The target was glucose-inhibited division protein B from Halomonas.

Target sequence: MVVLALLALTACSDREEKVRQATLAVLVNQAEQLDGSRVATQGVVRHFEDPLHYWIEDEDLNRVEIFPHERIAPHLGETVRVVGVFEYSSAEGRRVTLESVEPIKTP

Starting nanobody, numbered sequentially along the chain: EVQLVESGGGLVQAGGSLRLSCAASGRNFRFFDFGWFRQAPGKERTFVARILSDGITTYYADSVKGRFTISRDNAKNTVYLQMNSLKPEDTAIYYCAAADIRYVRHDNTYWGQGTQVTVSS

Structure prediction before any mutation:
Amino acid sequence: MVVLALLALTACSDREEKVRQATLAVLVNQAEQLDGSRVATQGVVRHFEDPLHYWIEDEDLNRVEIFPHERIAPHLGETVRVVGVFEYSSAEGRRVTLESVEPIKTP
Amino acid sequence: EVQLVESGGGLVQAGGSLRLSCAASGRNFRFFDFGWFRQAPGKERTFVARILSDGITTYYADSVKGRFTISRDNAKNTVYLQMNSLKPEDTAIYYCAAADIRYVRHDNTYWGQGTQVTVSS
Repeated sequence: MVVLALLALTACSDREEKVRQATLAVLVNQAEQLDGSRVATQGVVRHFEDPLHYWIEDEDLNRVEIFPHERIAPHLGETVRVVGVFEYSSAEGRRVTLESVEPIKTP
Repeated sequence: EVQLVESGGGLVQAGGSLRLSCAASGRNFRFFDFGWFRQAPGKERTFVARILSDGITTYYADSVKGRFTISRDNAKNTVYLQMNSLKPEDTAIYYCAAADIRYVRHDNTYWGQGTQVTVSS
């Protein structure tokens, strides 16, 4: 009984993907290794309107595109912490599909 | 697709001033954010200043705030870094960088070859 409960907890732990803490610099420099991972990162939200896209960036010009647009758009100009699935390909670049977004205070 | 050429570096005594220029060739200058970065011997390249494509929004590293001013002239396709009250720790190779805001998904950052700034005590 107790051993089965421990194995079940281990199995549940293996099924839940761990959120990786990563700076934007790490996401840019290790994009292939981190492709498909759940990540937590932060940056300032910017956009361009034609074509429409949103991204977060740091002061070193490291950038990751953010989707979906309707969830990130209210945070334009803010510094945010995001959690989501990171994806990279040479064709699509670096992107995070949001699971959560929270504004954080800038100094 | 964009080439960047820095100029204006040189030797200056502490307390002096220099103005760096970054000439950009290529089309669509107005769609680029520009930045200045610097690399001291044996150190990683670090952020100095950035000016956004709007020509108004600027950012500075804490170590240069109040001493350095970034600006851009879209008619001349040129970005400037006015450096005042120079200190020996400002000695580095200074690089201009450009990022096309239309294509963030792809690697669209361009770098110049750098210009040496040396500040003597």

All structures and binding outcomes here were predicted, not measured.

## Candidate 1

The binder received isoleucine in place of Phe31, arginine in place of Ala99 and valine in place of Thr109. Phe31 had rested on target Phe48, Ala99 had grazed target Leu61 and Arg63, and Thr109 had made no lasting contact. By the model's reckoning, this variant was a weaker binder than the starting design, which remained the current lead. It could not be docked reliably, perhaps because the new arginine sat near the positive target Arg63.

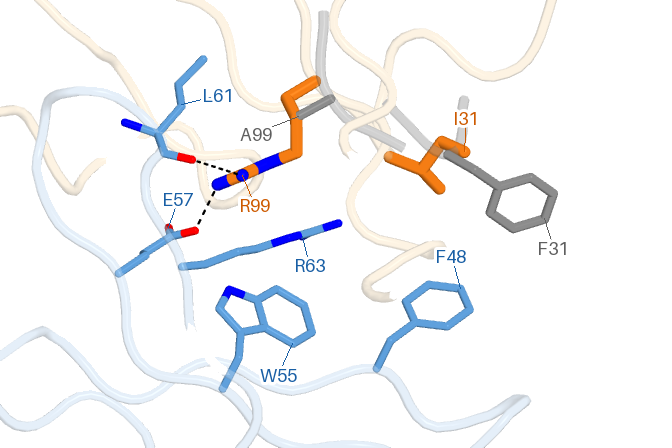
Arginine in place of Ala99 and isoleucine in place of Phe31 near target Phe48, Leu61 and Arg63, with old side chains gray, new ones orange and target residues blue. These views use one predicted model apiece and draw its polar contacts as dashes; the description keeps to bonds found in a majority of the models.

## Candidate 2

The binder's CDR3 loop took valine in place of Ala99, arginine in place of Ile101 and lysine in place of Arg102. Ala99 had bordered target Leu61 and Arg63, Ile101 had lain against target Phe48 and Trp55, and Arg102 had also met Phe48. With these mutations, the binder was predicted to bind less tightly than the current lead. No convincing complex formed, possibly because a charge at position 101 suited the aromatic patch poorly.

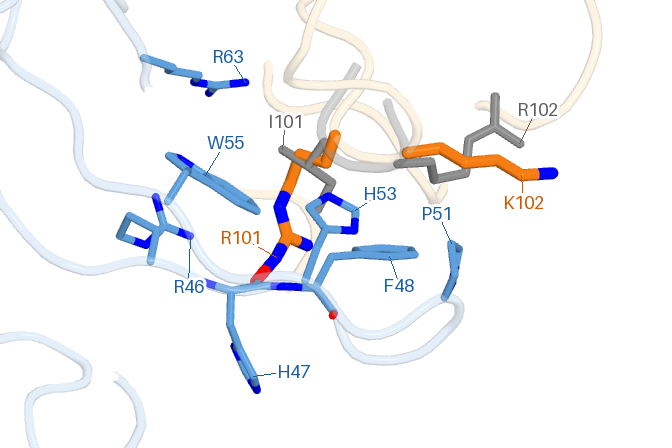
Arginine in place of Ile101 and lysine in place of Arg102, beside target Phe48, His53 and Trp55.

## Candidate 3

Lysine went in place of Leu52, a CDR2 residue leaning on target Arg46, and leucine in place of Tyr103, which had brushed target His53. The modelled interaction lost strength against the current lead. Its geometry was uncertain, but lysine could have been repelled by target Arg46.

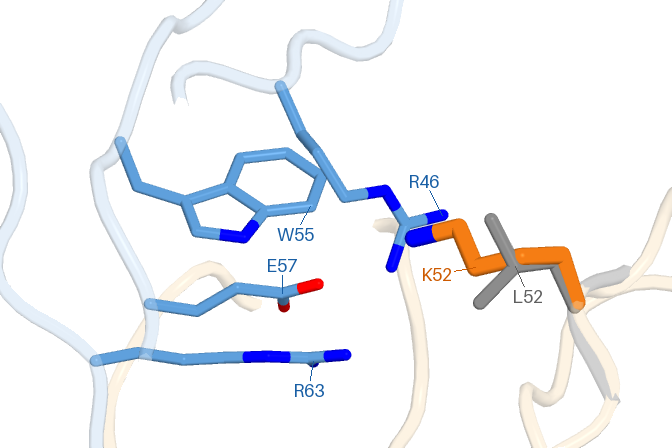
Lysine in place of Leu52, overlaid on the earlier pose near target Arg46 and Glu57.

## Candidate 4

This candidate carried isoleucine in place of Arg50, arginine in place of Ser53 and threonine in place of Ile101. Arg50 had formed a salt bridge with target Glu57, Ser53 had skimmed target Arg46, and Ile101 had covered target Phe48 and Trp55. The predicted interface bound worse than the current lead's. No dependable arrangement emerged, and lost charge pairing, added repulsion and a more polar position 101 were all plausible causes.

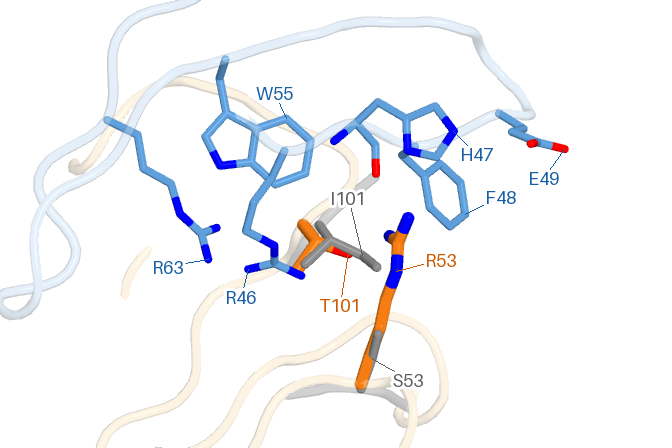
Threonine in place of Ile101 and arginine in place of Ser53, overlaid on the earlier pose near target Arg46, Phe48 and Trp55.

## Candidate 5

The mutations were methionine in place of Leu52, which had touched target Arg46, and phenylalanine in place of Val104, which had nestled against target His53, Trp55 and Arg63. The pair was expected to lower affinity relative to the current lead. The new contacts were unresolved, though a phenyl ring may have been too bulky for the valine's space.

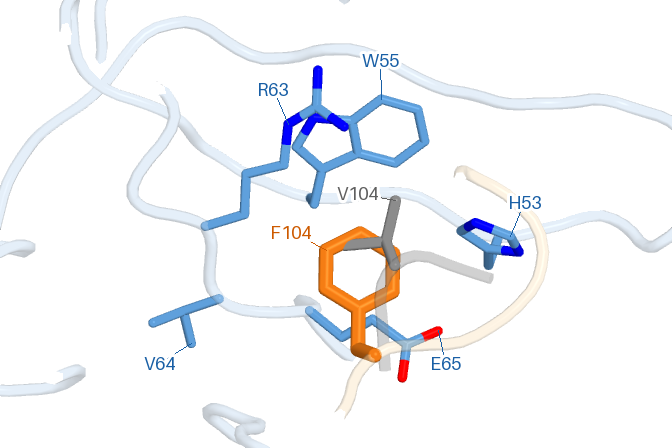
Phenylalanine in place of Val104, among target His53, Trp55 and Arg63.

## Candidate 6

The binder took tyrosine in place of Leu52, valine in place of Ile101 and glutamate in place of Tyr103. Leu52 had met target Arg46, Ile101 target Phe48 and Trp55, and Tyr103, faintly, target His53. In terms of predicted binding, the set was an improvement, and it became the current lead.

Tyr52 kept the packing against target Arg46 and added a hydrogen bond to target Glu57. Val101 preserved both the aromatic contacts and a backbone hydrogen bond to target His53, while Glu103 only grazed target His53 and Glu65. Nearby, Val104 slipped off target Trp55 and Arg63, and Arg105 traded packing against target Glu65 for a hydrogen bond to the backbone of target Ser90. Tyrosine's pairing of ring and hydroxyl offered a likely explanation, although no variant isolated it.

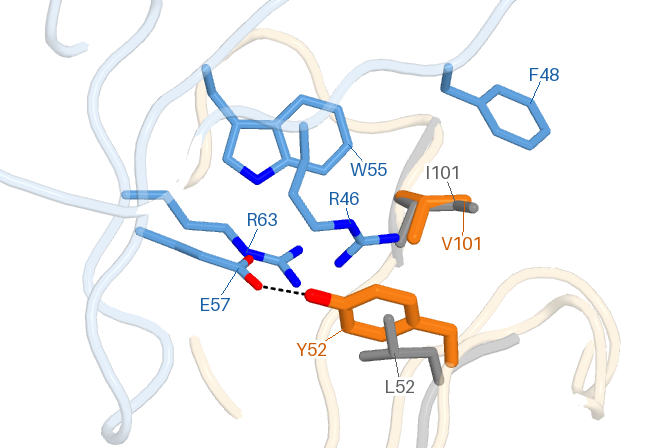
Valine in place of Ile101 and tyrosine in place of Leu52, with target Arg46, Phe48, Trp55 and Glu57.

## Candidate 7

The sole mutation was proline in place of Ala99, which had lightly touched target Leu61 and Arg63. The model rated this variant a weaker binder than the current lead. Yet Pro99 packed against both residues, binder Phe37 reached target Leu61, and binder Arg50 formed a salt bridge with target Glu57. These contacts did not explain the loss; proline may have strained the base of CDR3.

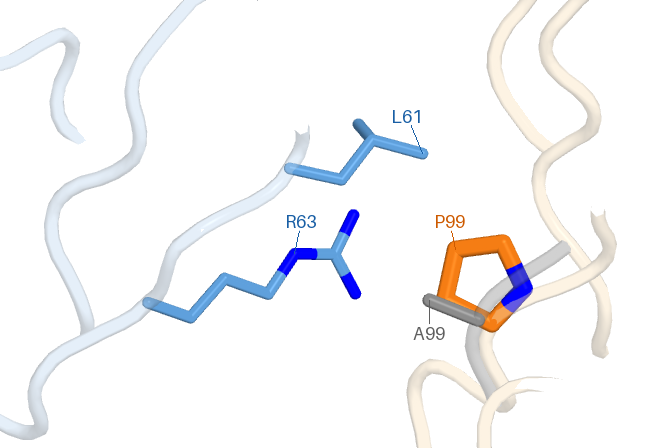
Proline in place of Ala99, next to target Leu61 and Arg63.

## Candidate 8

CDR3 received valine in place of Arg102, serine in place of Glu103 and asparagine in place of Val104. Arg102 had lain on target Phe48 and Val104 on target His53, with Glu103 at the fringe of target His53 and Glu65. In the prediction, the binder appeared to bind about as tightly, and the current lead was kept. Val102 still met target Phe48, Ser103 stayed peripheral, and Asn104 hydrogen-bonded to target Glu65. This stretch seemed tolerant, though gains and losses could have cancelled.

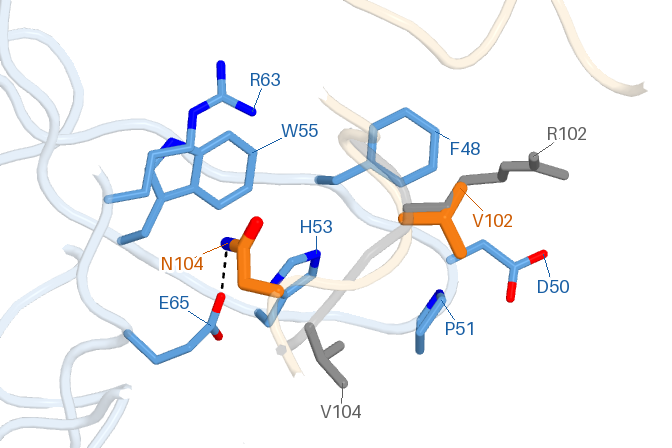
Asparagine in place of Val104 and valine in place of Arg102, with target Phe48, His53 and Glu65.

## Candidate 9

This candidate had asparagine in place of Phe31, arginine in place of Tyr52 and tyrosine in place of Arg105. On the target, Phe31 had contacted Phe48, Tyr52 had engaged Arg46 and Glu57, and Arg105 had lain along Ser90 to Glu92. The computed interaction lost much of its strength against the current lead. The binder's placement was unclear; arginine facing target Arg46 was one suspect, but every CDR had lost a contacting side chain.

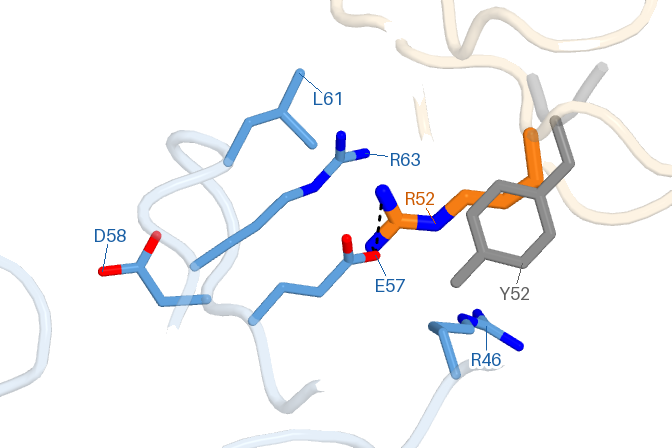
Arginine in place of Tyr52, near target Arg46, Glu57 and Arg63.

## Candidate 10

Threonine went in place of Ala99, at the edge of target Leu61 and Arg63, and alanine in place of Arg102, which had rested on target Phe48. The modelled interface bound worse than the current lead's. Both new residues kept those partners, and binder Phe37 and Arg50 gained contacts, so the cause was not evident. A branched side chain may have fitted position 99 poorly.

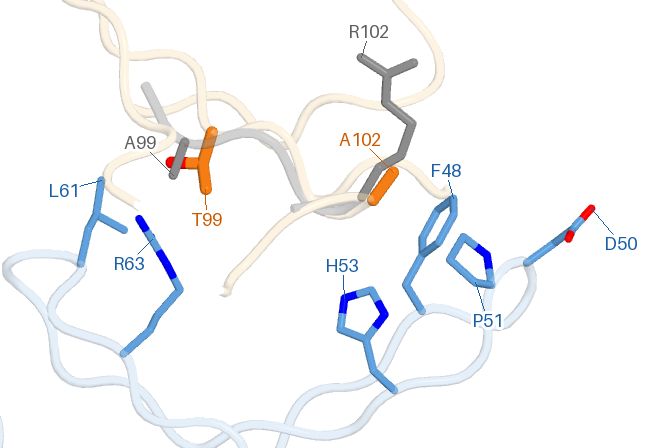
Alanine in place of Arg102 and threonine in place of Ala99, with target Phe48, Leu61 and Arg63.

## Candidate 11

The binder carried tryptophan in place of Ser53, proline in place of Val101 and glycine in place of His106. Ser53 had lacked a steady partner, Val101 had engaged target Phe48, His53 and Trp55, and His106 had contacted target Trp55, Arg63, Glu65 and Arg94. The mutations were expected to lower affinity sharply from the current lead's. No trustworthy complex was found. Proline cannot donate a backbone hydrogen bond and glycine has no side chain to pack, so either could have loosened CDR3.

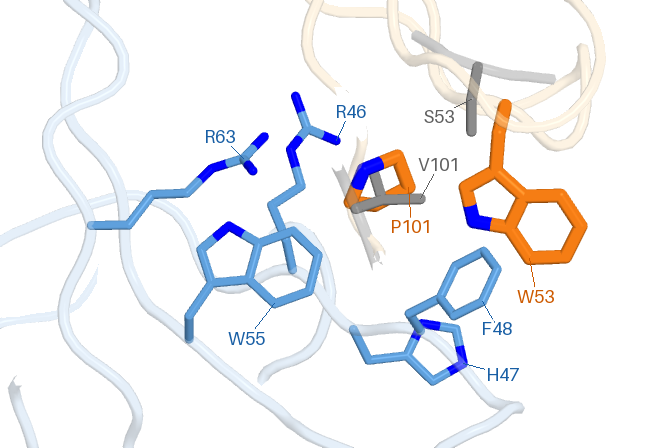
Proline in place of Val101 and tryptophan in place of Ser53, near target Arg46, Phe48 and Trp55.

## Candidate 12

The mutations were alanine in place of Asp33, the CDR1 residue salt-bridged to target Arg46 and Arg63, and histidine in place of Arg105, which had followed target Ser90 to Glu92. For predicted binding, this was a large step backward from the current lead. The binder found no settled position. Removing the acid from the target's arginines was probably costly, though histidine may have contributed.

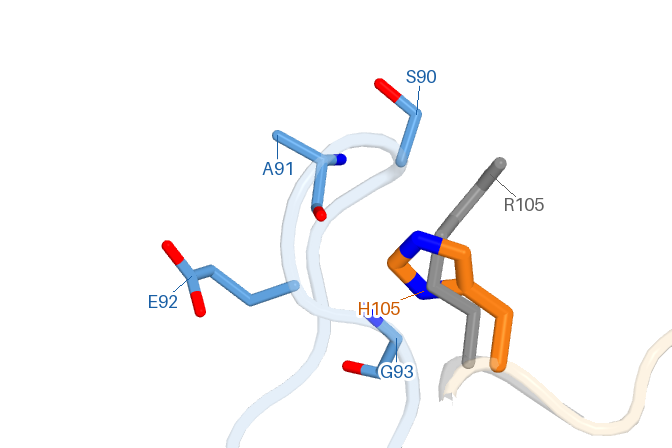
Histidine in place of Arg105, beside target Ser90, Ala91, Glu92 and Gly93.

## Candidate 13

This candidate combined isoleucine in place of Phe31, leucine in place of Val104 and histidine in place of Arg105. Their respective target partners had been Phe48, His53 and Ser90 to Glu92. By the model's reckoning, it was a far weaker binder than the current lead. Its contacts could not be assigned, but every replacement of Arg105 had accompanied a large loss, suggesting that arginine's reach and charge suited this acidic region.

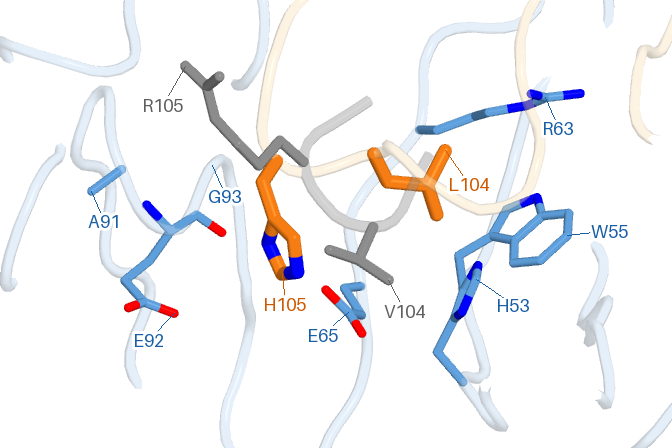
Histidine in place of Arg105 and leucine in place of Val104, with target His53, Glu65 and Glu92.

## Candidate 14

Serine went in place of Ile56, a CDR2 residue without a regular target contact, and lysine in place of Arg102, which had leaned on target Phe48. With these mutations, the binder was predicted to bind more tightly, and it became the current lead.

Ser56 stayed free of the target, while Lys102 kept target Phe48 and hydrogen-bonded to the backbone of target Asp50, a bond that did not persist later. Ala99 settled against target Leu61 and Val104 regained target Trp55 and Arg63, although Arg105 lost its bond to target Ser90. Better seating of CDR3 may have explained the gain, with either mutation possibly responsible.

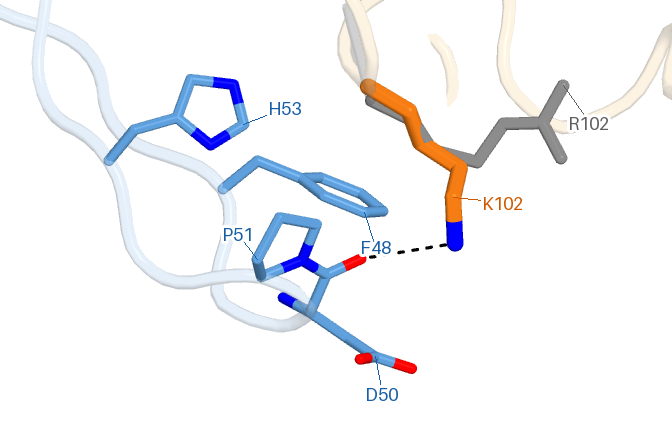
Lysine in place of Arg102, near target Phe48, Asp50, Pro51 and His53.

## Candidate 15

The only mutation was serine in place of Arg30, a CDR1 residue with no stable target contact. The computed interaction gained strength, making this the current lead. Ser30 also had no steady partner, while binder Arg105 gained packing against target Gly93 and binder His106 against target Glu92. The effect seemed indirect, perhaps arising from loop shape or reduced positive charge.

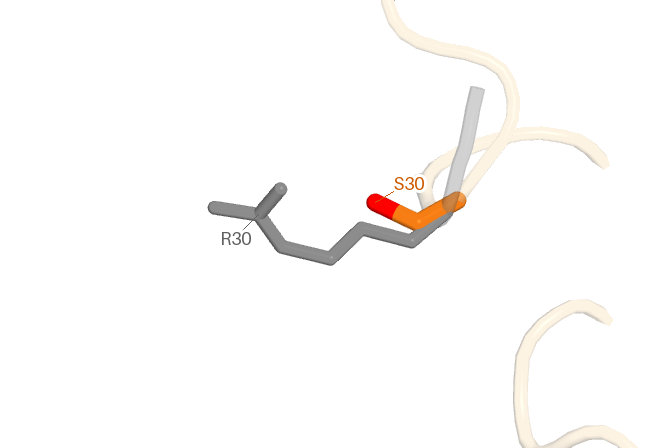
Serine in place of Arg30, with no target residue close enough to draw.

## Candidate 16

The binder received asparagine in place of Phe32, proline in place of Val101 and arginine in place of Lys102. Phe32 had made no consistent contact, Val101 had engaged target Phe48, His53 and Trp55, and Lys102 had touched target Phe48. The predicted interface bound far worse than the current lead's, and no reliable binding mode emerged. Proline may again have broken the backbone bond to target His53, while losing Phe32 could have unsettled CDR1.

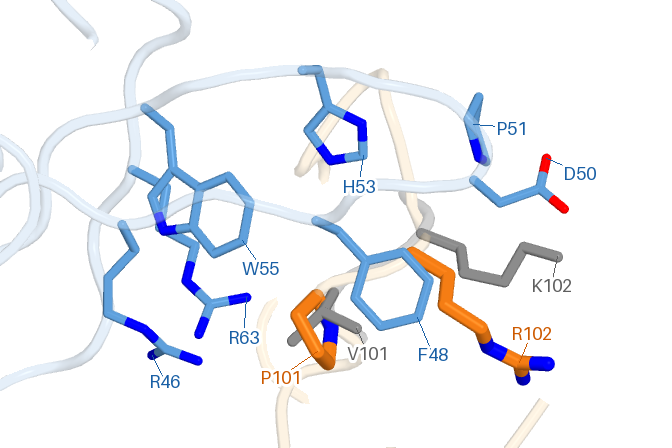
Proline in place of Val101 and arginine in place of Lys102, with target Phe48, His53 and Trp55.

## What the predictions favored

The best design was candidate 15, predicted to bind far better than the start, with moderate confidence in its interface. It carried forward Ser30, Tyr52, Ser56, Val101, Lys102 and Glu103.

Final sequence: EVQLVESGGGLVQAGGSLRLSCAASGRNFSFFDFGWFRQAPGKERTFVARIYSDGSTTYYADSVKGRFTISRDNAKNTVYLQMNSLKPEDTAIYYCAAADVKEVRHDNTYWGQGTQVTVSS

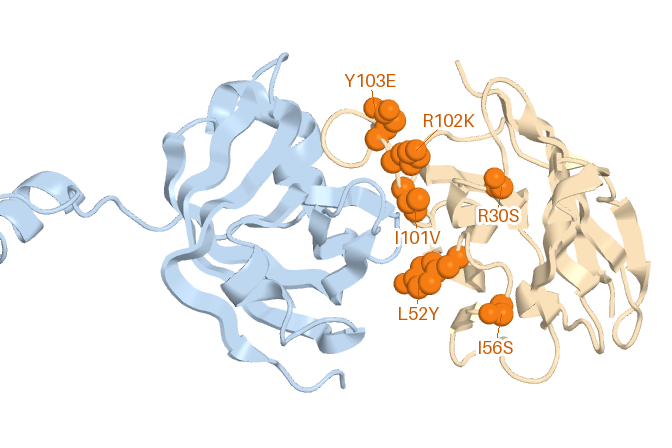
The whole final complex, with the target pale blue, the binder pale orange and side chains that differ from the start as orange spheres.

The predictions favored nonpolar cover for the target's Phe48, His53 and Trp55 patch: an aromatic ring at binder position 31, a compact aliphatic residue with a free backbone amide at 101, and a modest side chain at 104. Position 102 reached target Phe48 with several kinds of side chain. Opposite target Arg46, Arg63 and Glu57, the preferred binder residues were an acid at 33 and tyrosine at 52. Binder Arg105 paired with target Glu65, His106 hydrogen-bonded along the target backbone around Ser90 to Gly93, and framework Phe37, Arg45, Phe47 and Trp111 held the target's acidic Glu59 and Asp60 loop.

The predictions disfavored anything larger than alanine at binder position 99, positive charge at 52, proline or polar residues at 101, larger hydrophobic residues at 104, and loss of Phe31, Asp33, Arg105 or His106. Most of these lessons were inferred from combined mutations; only the cost of proline at 99 and the benefit of serine at 30 were seen in isolation.